Variants of a minibinder against a plasmid stabilization protein

The target was a plasmid stabilization protein from the Microgenomates group: MYEVYFSRTFDRNLKKIVKNNPKLKIKLRHQIELLSTNPKHPSLRLHKLSGENNWSISITSDIRIIFTIEENRILFNRIGSHDEVY

The starting binder was: MSKEEQSFPERAKELEEELPEEAEAFKKFLEKNGPNEDSEAFAQKVIASIKDPEEAEKANILHFYLILEVILAEKKAKKENQ

Here is the predicted structure of the unmutated complex.
Amino acid sequence: MYEVYFSRTFDRNLKKIVKNNPKLKIKLRHQIELLSTNPKHPSLRLHKLSGENNWSISITSDIRIIFTIEENRILFNRIGSHDEVY
Amino acid sequence: MSKEEQSFPERAKELEEELPEEAEAFKKFLEKNGPNEDSEAFAQKVIASIKDPEEAEKANILHFYLILEVILAEKKAKKENQ
């Protein structure tokens, strides 16, 4: 089981994205739970990126999380639309 | 590095100290009902009662952090029972 960490950037992104959007909060919870229990689930669209252990998952068709994986840690680096995170 | 990154339980704790009554209400509802559409509706009512928009935003994100604590704690418990 990985420990989950948030960067300061992710925290700022998160506050904006969940503002007045309770459905997104529910979906975000679902996708993070899937990542922790079944990272190969197709809805995640798990995706290795260039760089040291960089990955992305989909939250919605428009919203993605970019994160890194270390030995016992997952660090969520940023969340947002395709243009905002890439 | 340590200031640029923080575990989400630590972030939740900071907000709980700022908004203790909201944190208690959210925790009790989540413990009894679990994270779902009902717990979200309850949280939105609590958030709507907050006059200061900055405090309302903090309450919203606090609720999300508490959801994560519940779902990750439940997974640990189920693994130990299996």

All structures and binding outcomes here were predicted, with no experimental measurements behind them.

As a result of Phe8His/Leu68Phe, predicted affinity fell below that of the starting design, the first template. Binder His8 kept target Phe6 but lost the packing and backbone hydrogen bond with target Val4. The larger Phe68 newly reached target Phe76, which apparently did not compensate.

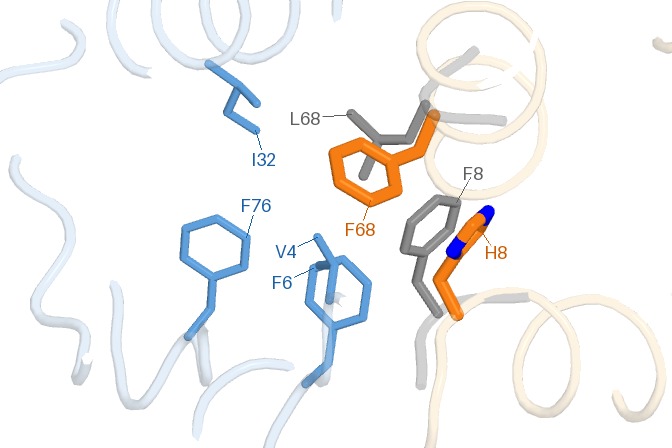
Phe8His/Leu68Phe beside target Val4, Phe6, Ile32 and Phe76, with old side chains gray, new ones orange and target residues blue. These views use one predicted model apiece and draw its polar contacts as dashes; only those that persist from model to model count as bonds in the text.

The Ile67Gly mutant was a stronger predicted binder and became the template. Removing this helix 4 side chain gave up packing against target Arg29, but that arginine gained a salt bridge to binder Glu40 and a backbone hydrogen bond from binder His63. The isoleucine had probably obstructed these interactions.

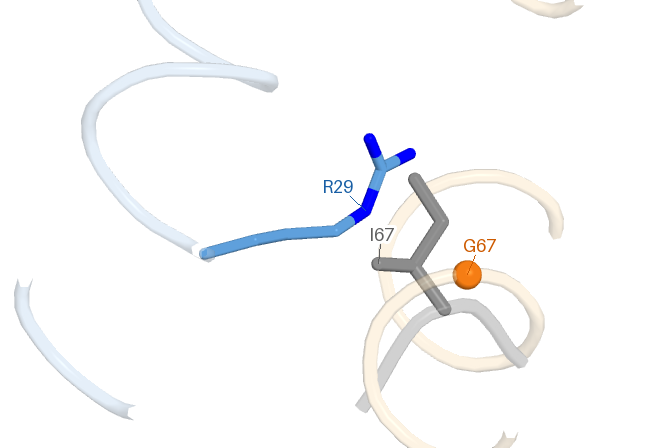
Ile67Gly beside target Arg29.

Under Glu37Pro/Asn60Asp, the modelled interface became weaker. Asp60 formed a salt bridge with target Lys25 but, lacking an amide donor, lost the hydrogen bond to the target's Val18 backbone. Pro37 rested against target Ile26, though proline may also have disturbed helix 3.

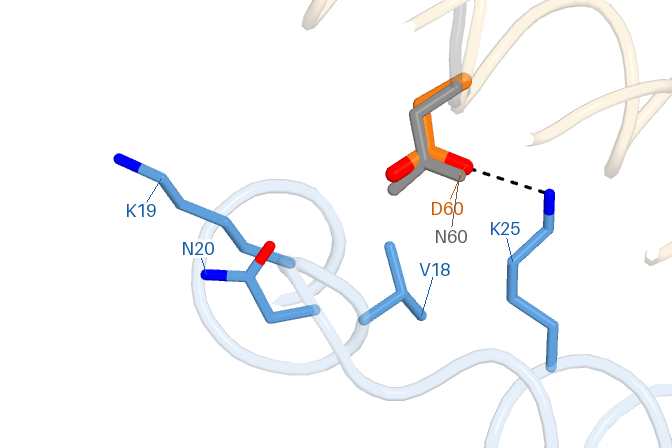
Asn60Asp among target Val18, Lys19, Asn20 and Lys25.

Put simply, Arg11Lys/Phe64Asp was predicted to make the binder stick far less tightly, and no reliable bound arrangement emerged. In the template, Arg11 paired with target Asp11, while Phe64 lay among target Leu14, Lys25, Leu28 and Arg29. Putting a carboxylate into that greasy pocket was the likelier problem.

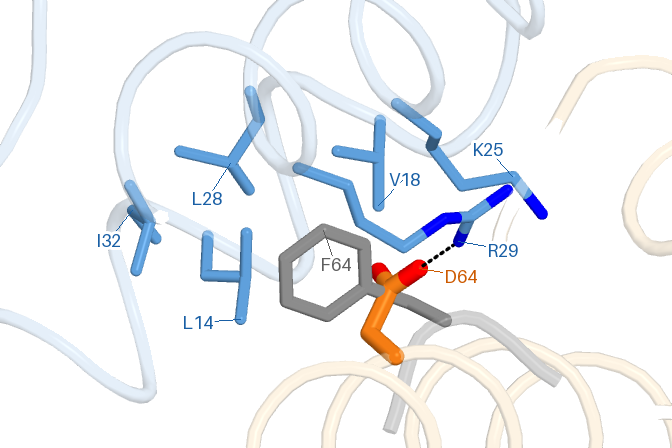
Phe64Asp among target Leu14, Lys25, Leu28 and Arg29.

The binder with Glu40Asp was a weaker predicted hit than the template. The shorter helix 3 side chain kept target Ile26 and the salt bridge to Arg29, but no longer reached target Pro22 or Lys25. Binder His63 also lost its hydrogen bonds to that arginine. Charge alone was evidently insufficient.

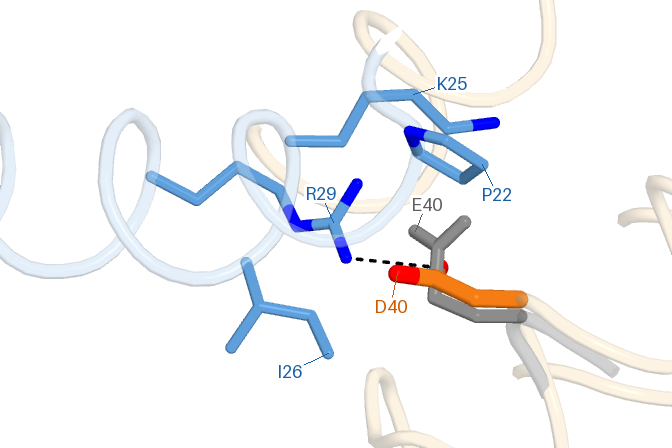
Glu40Asp near target Pro22, Lys25, Ile26 and Arg29.

As a result of Glu4His/Asn60Trp, computed affinity decreased. Trp60 spread over target Leu14, Val18, Lys19 and Lys25 but sacrificed the asparagine's hydrogen bonds. The binder's N-terminal loop also lost backbone pairing, from position 4 to target Arg8 and from Gln6 to target Phe6.

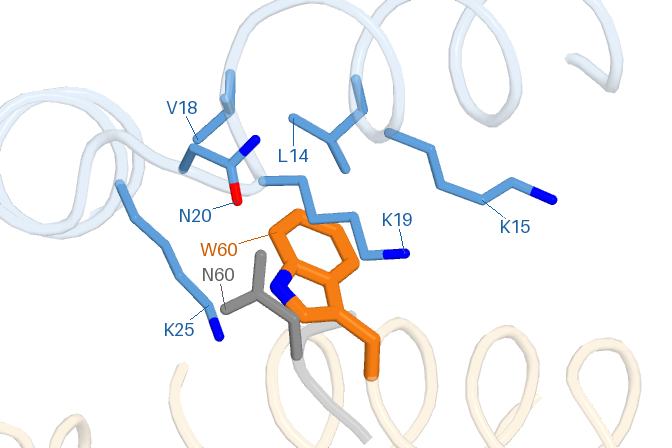
Asn60Trp among target Leu14, Val18, Lys19 and Lys25.

The Glu40Ser/Glu57Arg mutant was a far weaker predicted binder than the template and could not be placed with confidence. Serine was probably too short to replace Glu40's packing and its salt bridges to target Lys25 and Arg29. Arg57 may also have been repelled by target Lys15, against which the glutamate had rested.

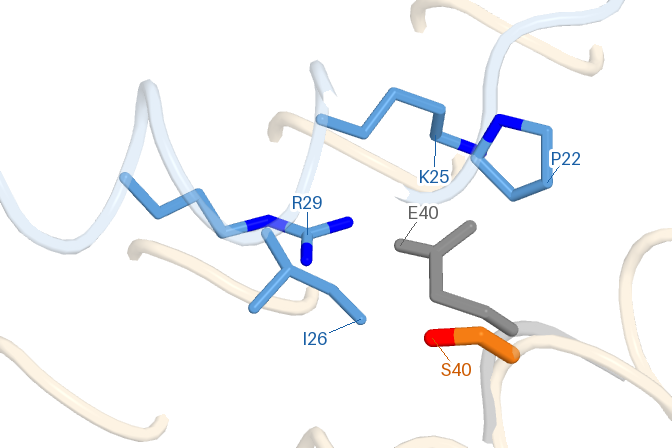
Glu40Ser, laid onto the template's pose, near target Pro22, Lys25, Ile26 and Arg29.

Under Leu72Met/Lys79Glu, the predicted interface became stronger, and this mutant became the template. Where Leu72 had only grazed the target, the longer, flexible methionine settled against its Met1 and Glu33. Glu79 merely brushed target Met1 and Thr37, so Met72 seemed the likelier contributor, though it was not tested alone.

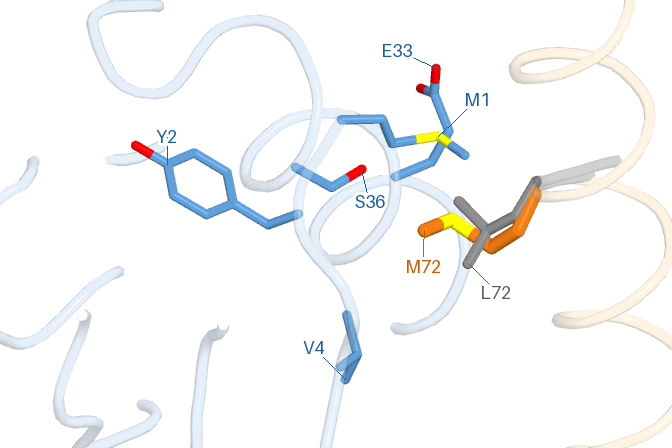
Leu72Met near target Met1, Val4, Glu33 and Ser36.

Tyr65Arg/Lys76Tyr, put simply, made the modelled binder stick far less tightly. Arg65 kept target Phe6 but lost the tyrosine's contact with target Leu14 and hydrogen bond to target Asp11, perhaps leaving a charge against nonpolar surface. Tyr76 reached target Tyr2, while binder His63 and Phe64 lost their hydrogen bonds to target Arg29.

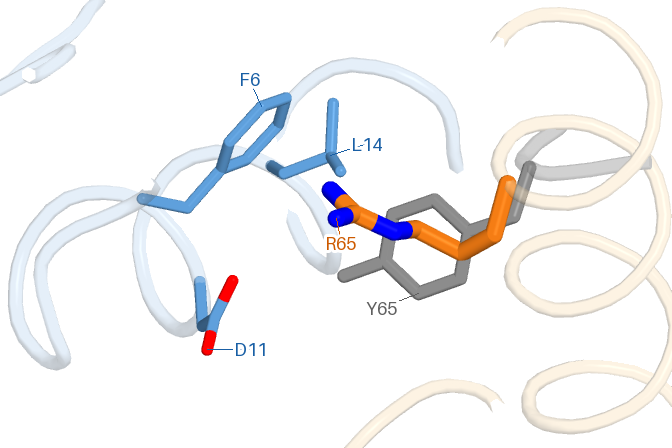
Tyr65Arg beside target Phe6, Asp11 and Leu14.

The binder with Asn36Phe/Phe64Thr was a weaker computed hit than the template. Phe36, in a loop, found new packing against target Arg29, His30 and Glu33. Thr64 retained only its backbone hydrogen bond to that arginine, and vacating the pocket at target Leu14 and Leu28 probably outweighed the gain.

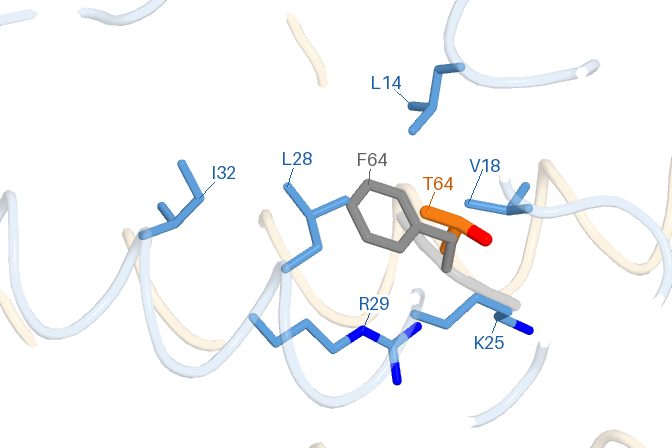
Phe64Thr among target Leu14, Lys25, Leu28 and Arg29.

As a result of Glu37Pro/Gly67Ile, predicted affinity dropped sharply. The restored isoleucine again leaned on target Arg29, and binder His63 lost its hydrogen bonds to that residue, consistent with the arginine needing room. Pro37 made no lasting target contact but may have added a cost of its own.

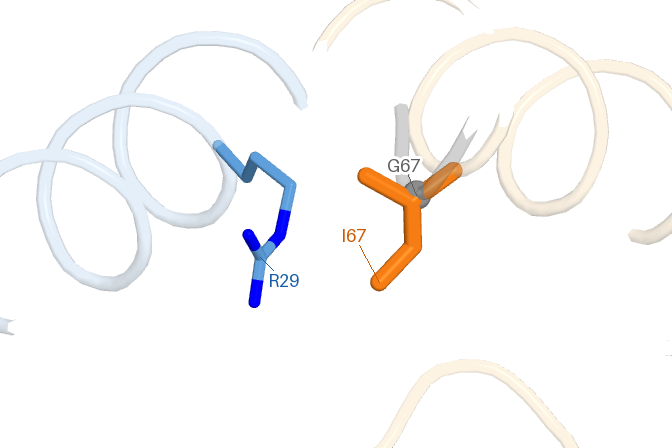
Gly67Ile beside target Arg29.

The Asn36Glu/Asn81Lys mutant was about the same as the template in predicted binding. Position 36 only skimmed target Ile26 with either side chain, and position 81, at the end of helix 4, stayed out of the interface.

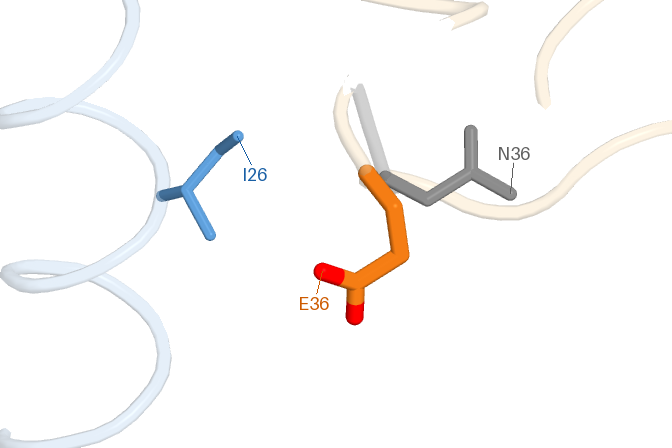
Asn36Glu near target Ile26.

Under Glu37His/Lys76Phe, the computed interface became weaker. His37 gained packing against target Ile26, and Phe76 against target Met1, but binder Met72 and Lys75 both lost hold of that methionine. The phenyl ring may have displaced more useful contacts than it supplied.

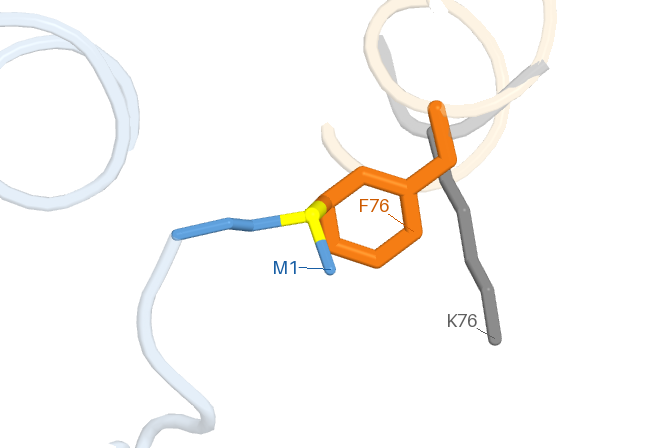
Lys76Phe beside target Met1.

Put simply, Glu5Gln/Gln6Trp was predicted to leave the binder sticking much as before. Gln5 stayed against target Leu75 but lost the salt bridge to target Arg73. Trp6 preserved backbone pairing with target Phe6 and added packing against target Arg8 and Asp11, so loss and gain may have cancelled.

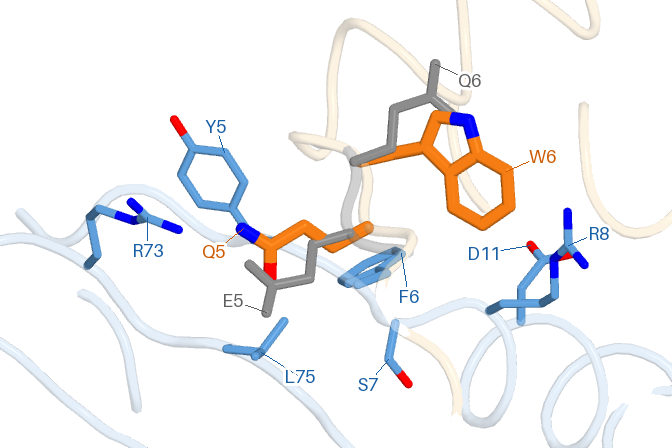
Glu5Gln/Gln6Trp near target Phe6, Arg8, Asp11, Arg73 and Leu75.

The binder with Ser7Ala/Lys75Gln was a predicted hit comparable to the template. Ala7 still lay against target Tyr5, and Gln75 against target Met1 and Thr37, suggesting that neither the hydroxyl nor the positive charge was needed.

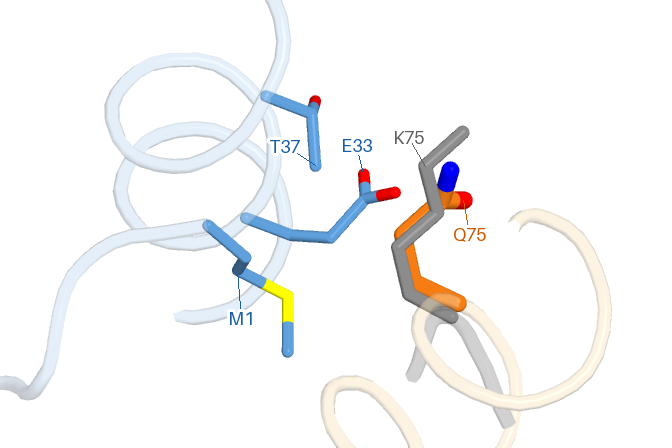
Lys75Gln near target Met1, Glu33 and Thr37.

With Glu40Val, computed affinity held. Valine gave up the salt bridges to target Lys25 and Arg29 but covered target Pro22, Lys23 and Ile26, and binder Gln44 regained contact with that proline. Nonpolar packing could apparently substitute for charge here, whereas aspartate had offered too little of either interaction.

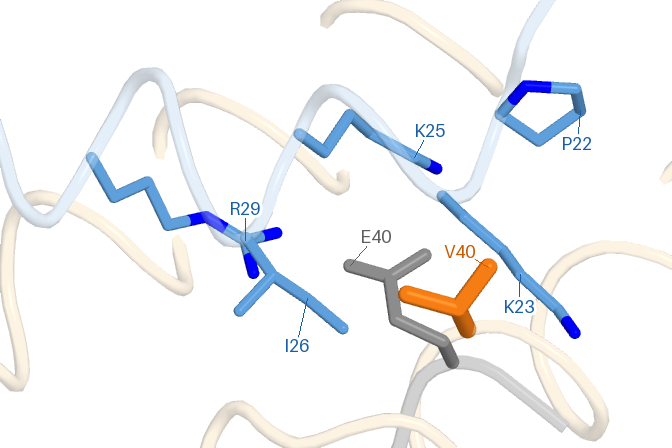
Glu40Val near target Pro22, Lys23, Lys25, Ile26 and Arg29.

The Tyr65Asn/Glu79Lys mutant was little different from the template in predicted binding. Asn65 scarcely reached target Phe6 and lost target Leu14 and Asp11, binder Arg11 lost its salt bridge, and Lys79 made no stable contact. Binder Phe64 picked up target Phe6, but the contacts did not really explain this tolerance.

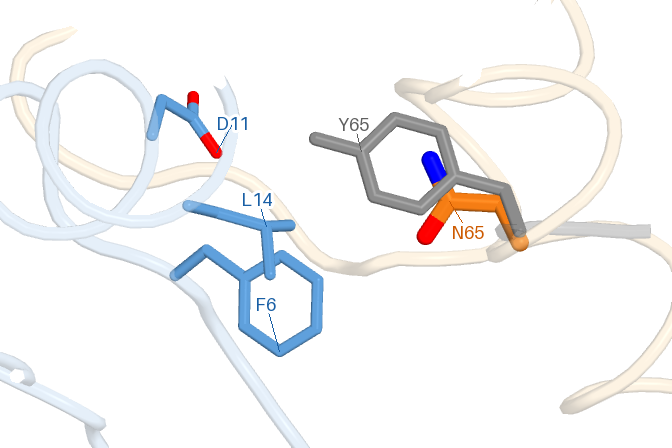
Tyr65Asn beside target Phe6, Asp11 and Leu14.

Under Phe8Val/Glu79Ile, the modelled interface became stronger, and both changes were kept. The smaller Val8 held target Phe6 and released target Val4, which binder Met72 took up, while binder Leu68 regained target Phe6. Ile79 added nonpolar contact with target Met1. The repacking, the new contact or both could have been responsible.

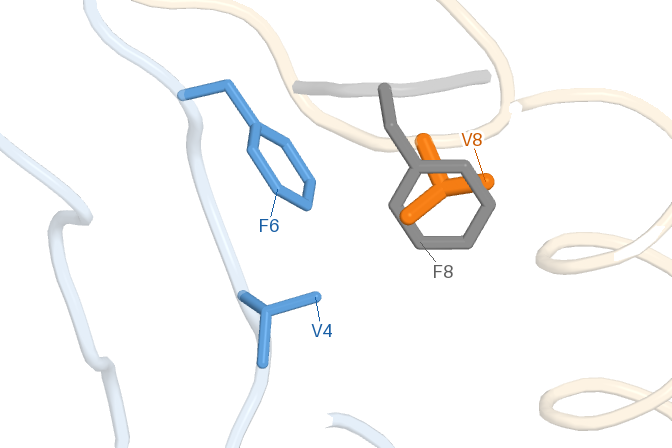
Phe8Val beside target Val4 and Phe6.

That mutant was the best overall. It differed from the start by Phe8Val/Ile67Gly/Leu72Met/Lys79Ile and was predicted to bind far better, through a confidently modelled interface: MSKEEQSVPERAKELEEELPEEAEAFKKFLEKNGPNEDSEAFAQKVIASIKDPEEAEKANILHFYLGLEVIMAEKKAKIENQ

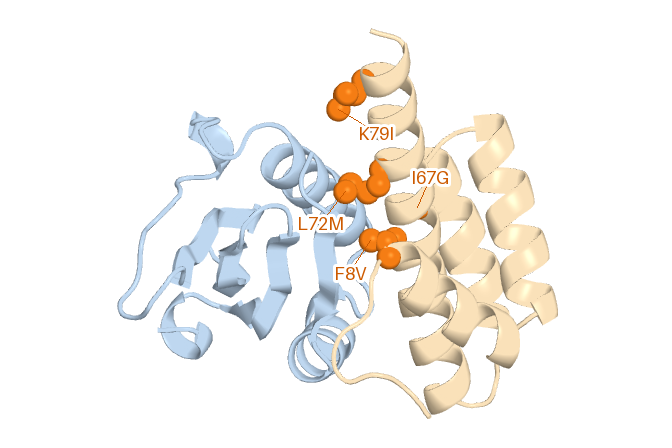
The final complex, with the target pale blue, the binder pale orange and side chains that differ from the start as orange spheres.

The predictions favored a binder anchored by helix 4. Its Phe64 filled the pocket at target Leu14 and Leu28, its Asn60 hydrogen-bonded to target Val18 and Lys25, and its Gly67 left room for target Arg29 to meet binder His63 and Glu40. Aliphatic side chains at binder positions 8, 68, 72 and 79 suited the surface around target Met1, Val4 and Phe6. Binder position 40 accepted either a long acid or a nonpolar valine, and the N-terminal loop paired through its backbone with target Phe6 and Arg8 while tolerating several side-chain changes.

The predictions argued most directly against aspartate at binder position 40 and isoleucine at 67. Small polar residues at 64, aspartate or tryptophan at 60, arginine at 65, aromatics at 76, proline or histidine at 37, and the Glu40Ser/Glu57Arg and Phe8His/Leu68Phe combinations also looked worth avoiding, although these came only in double mutants, where the cost could not be assigned to one change.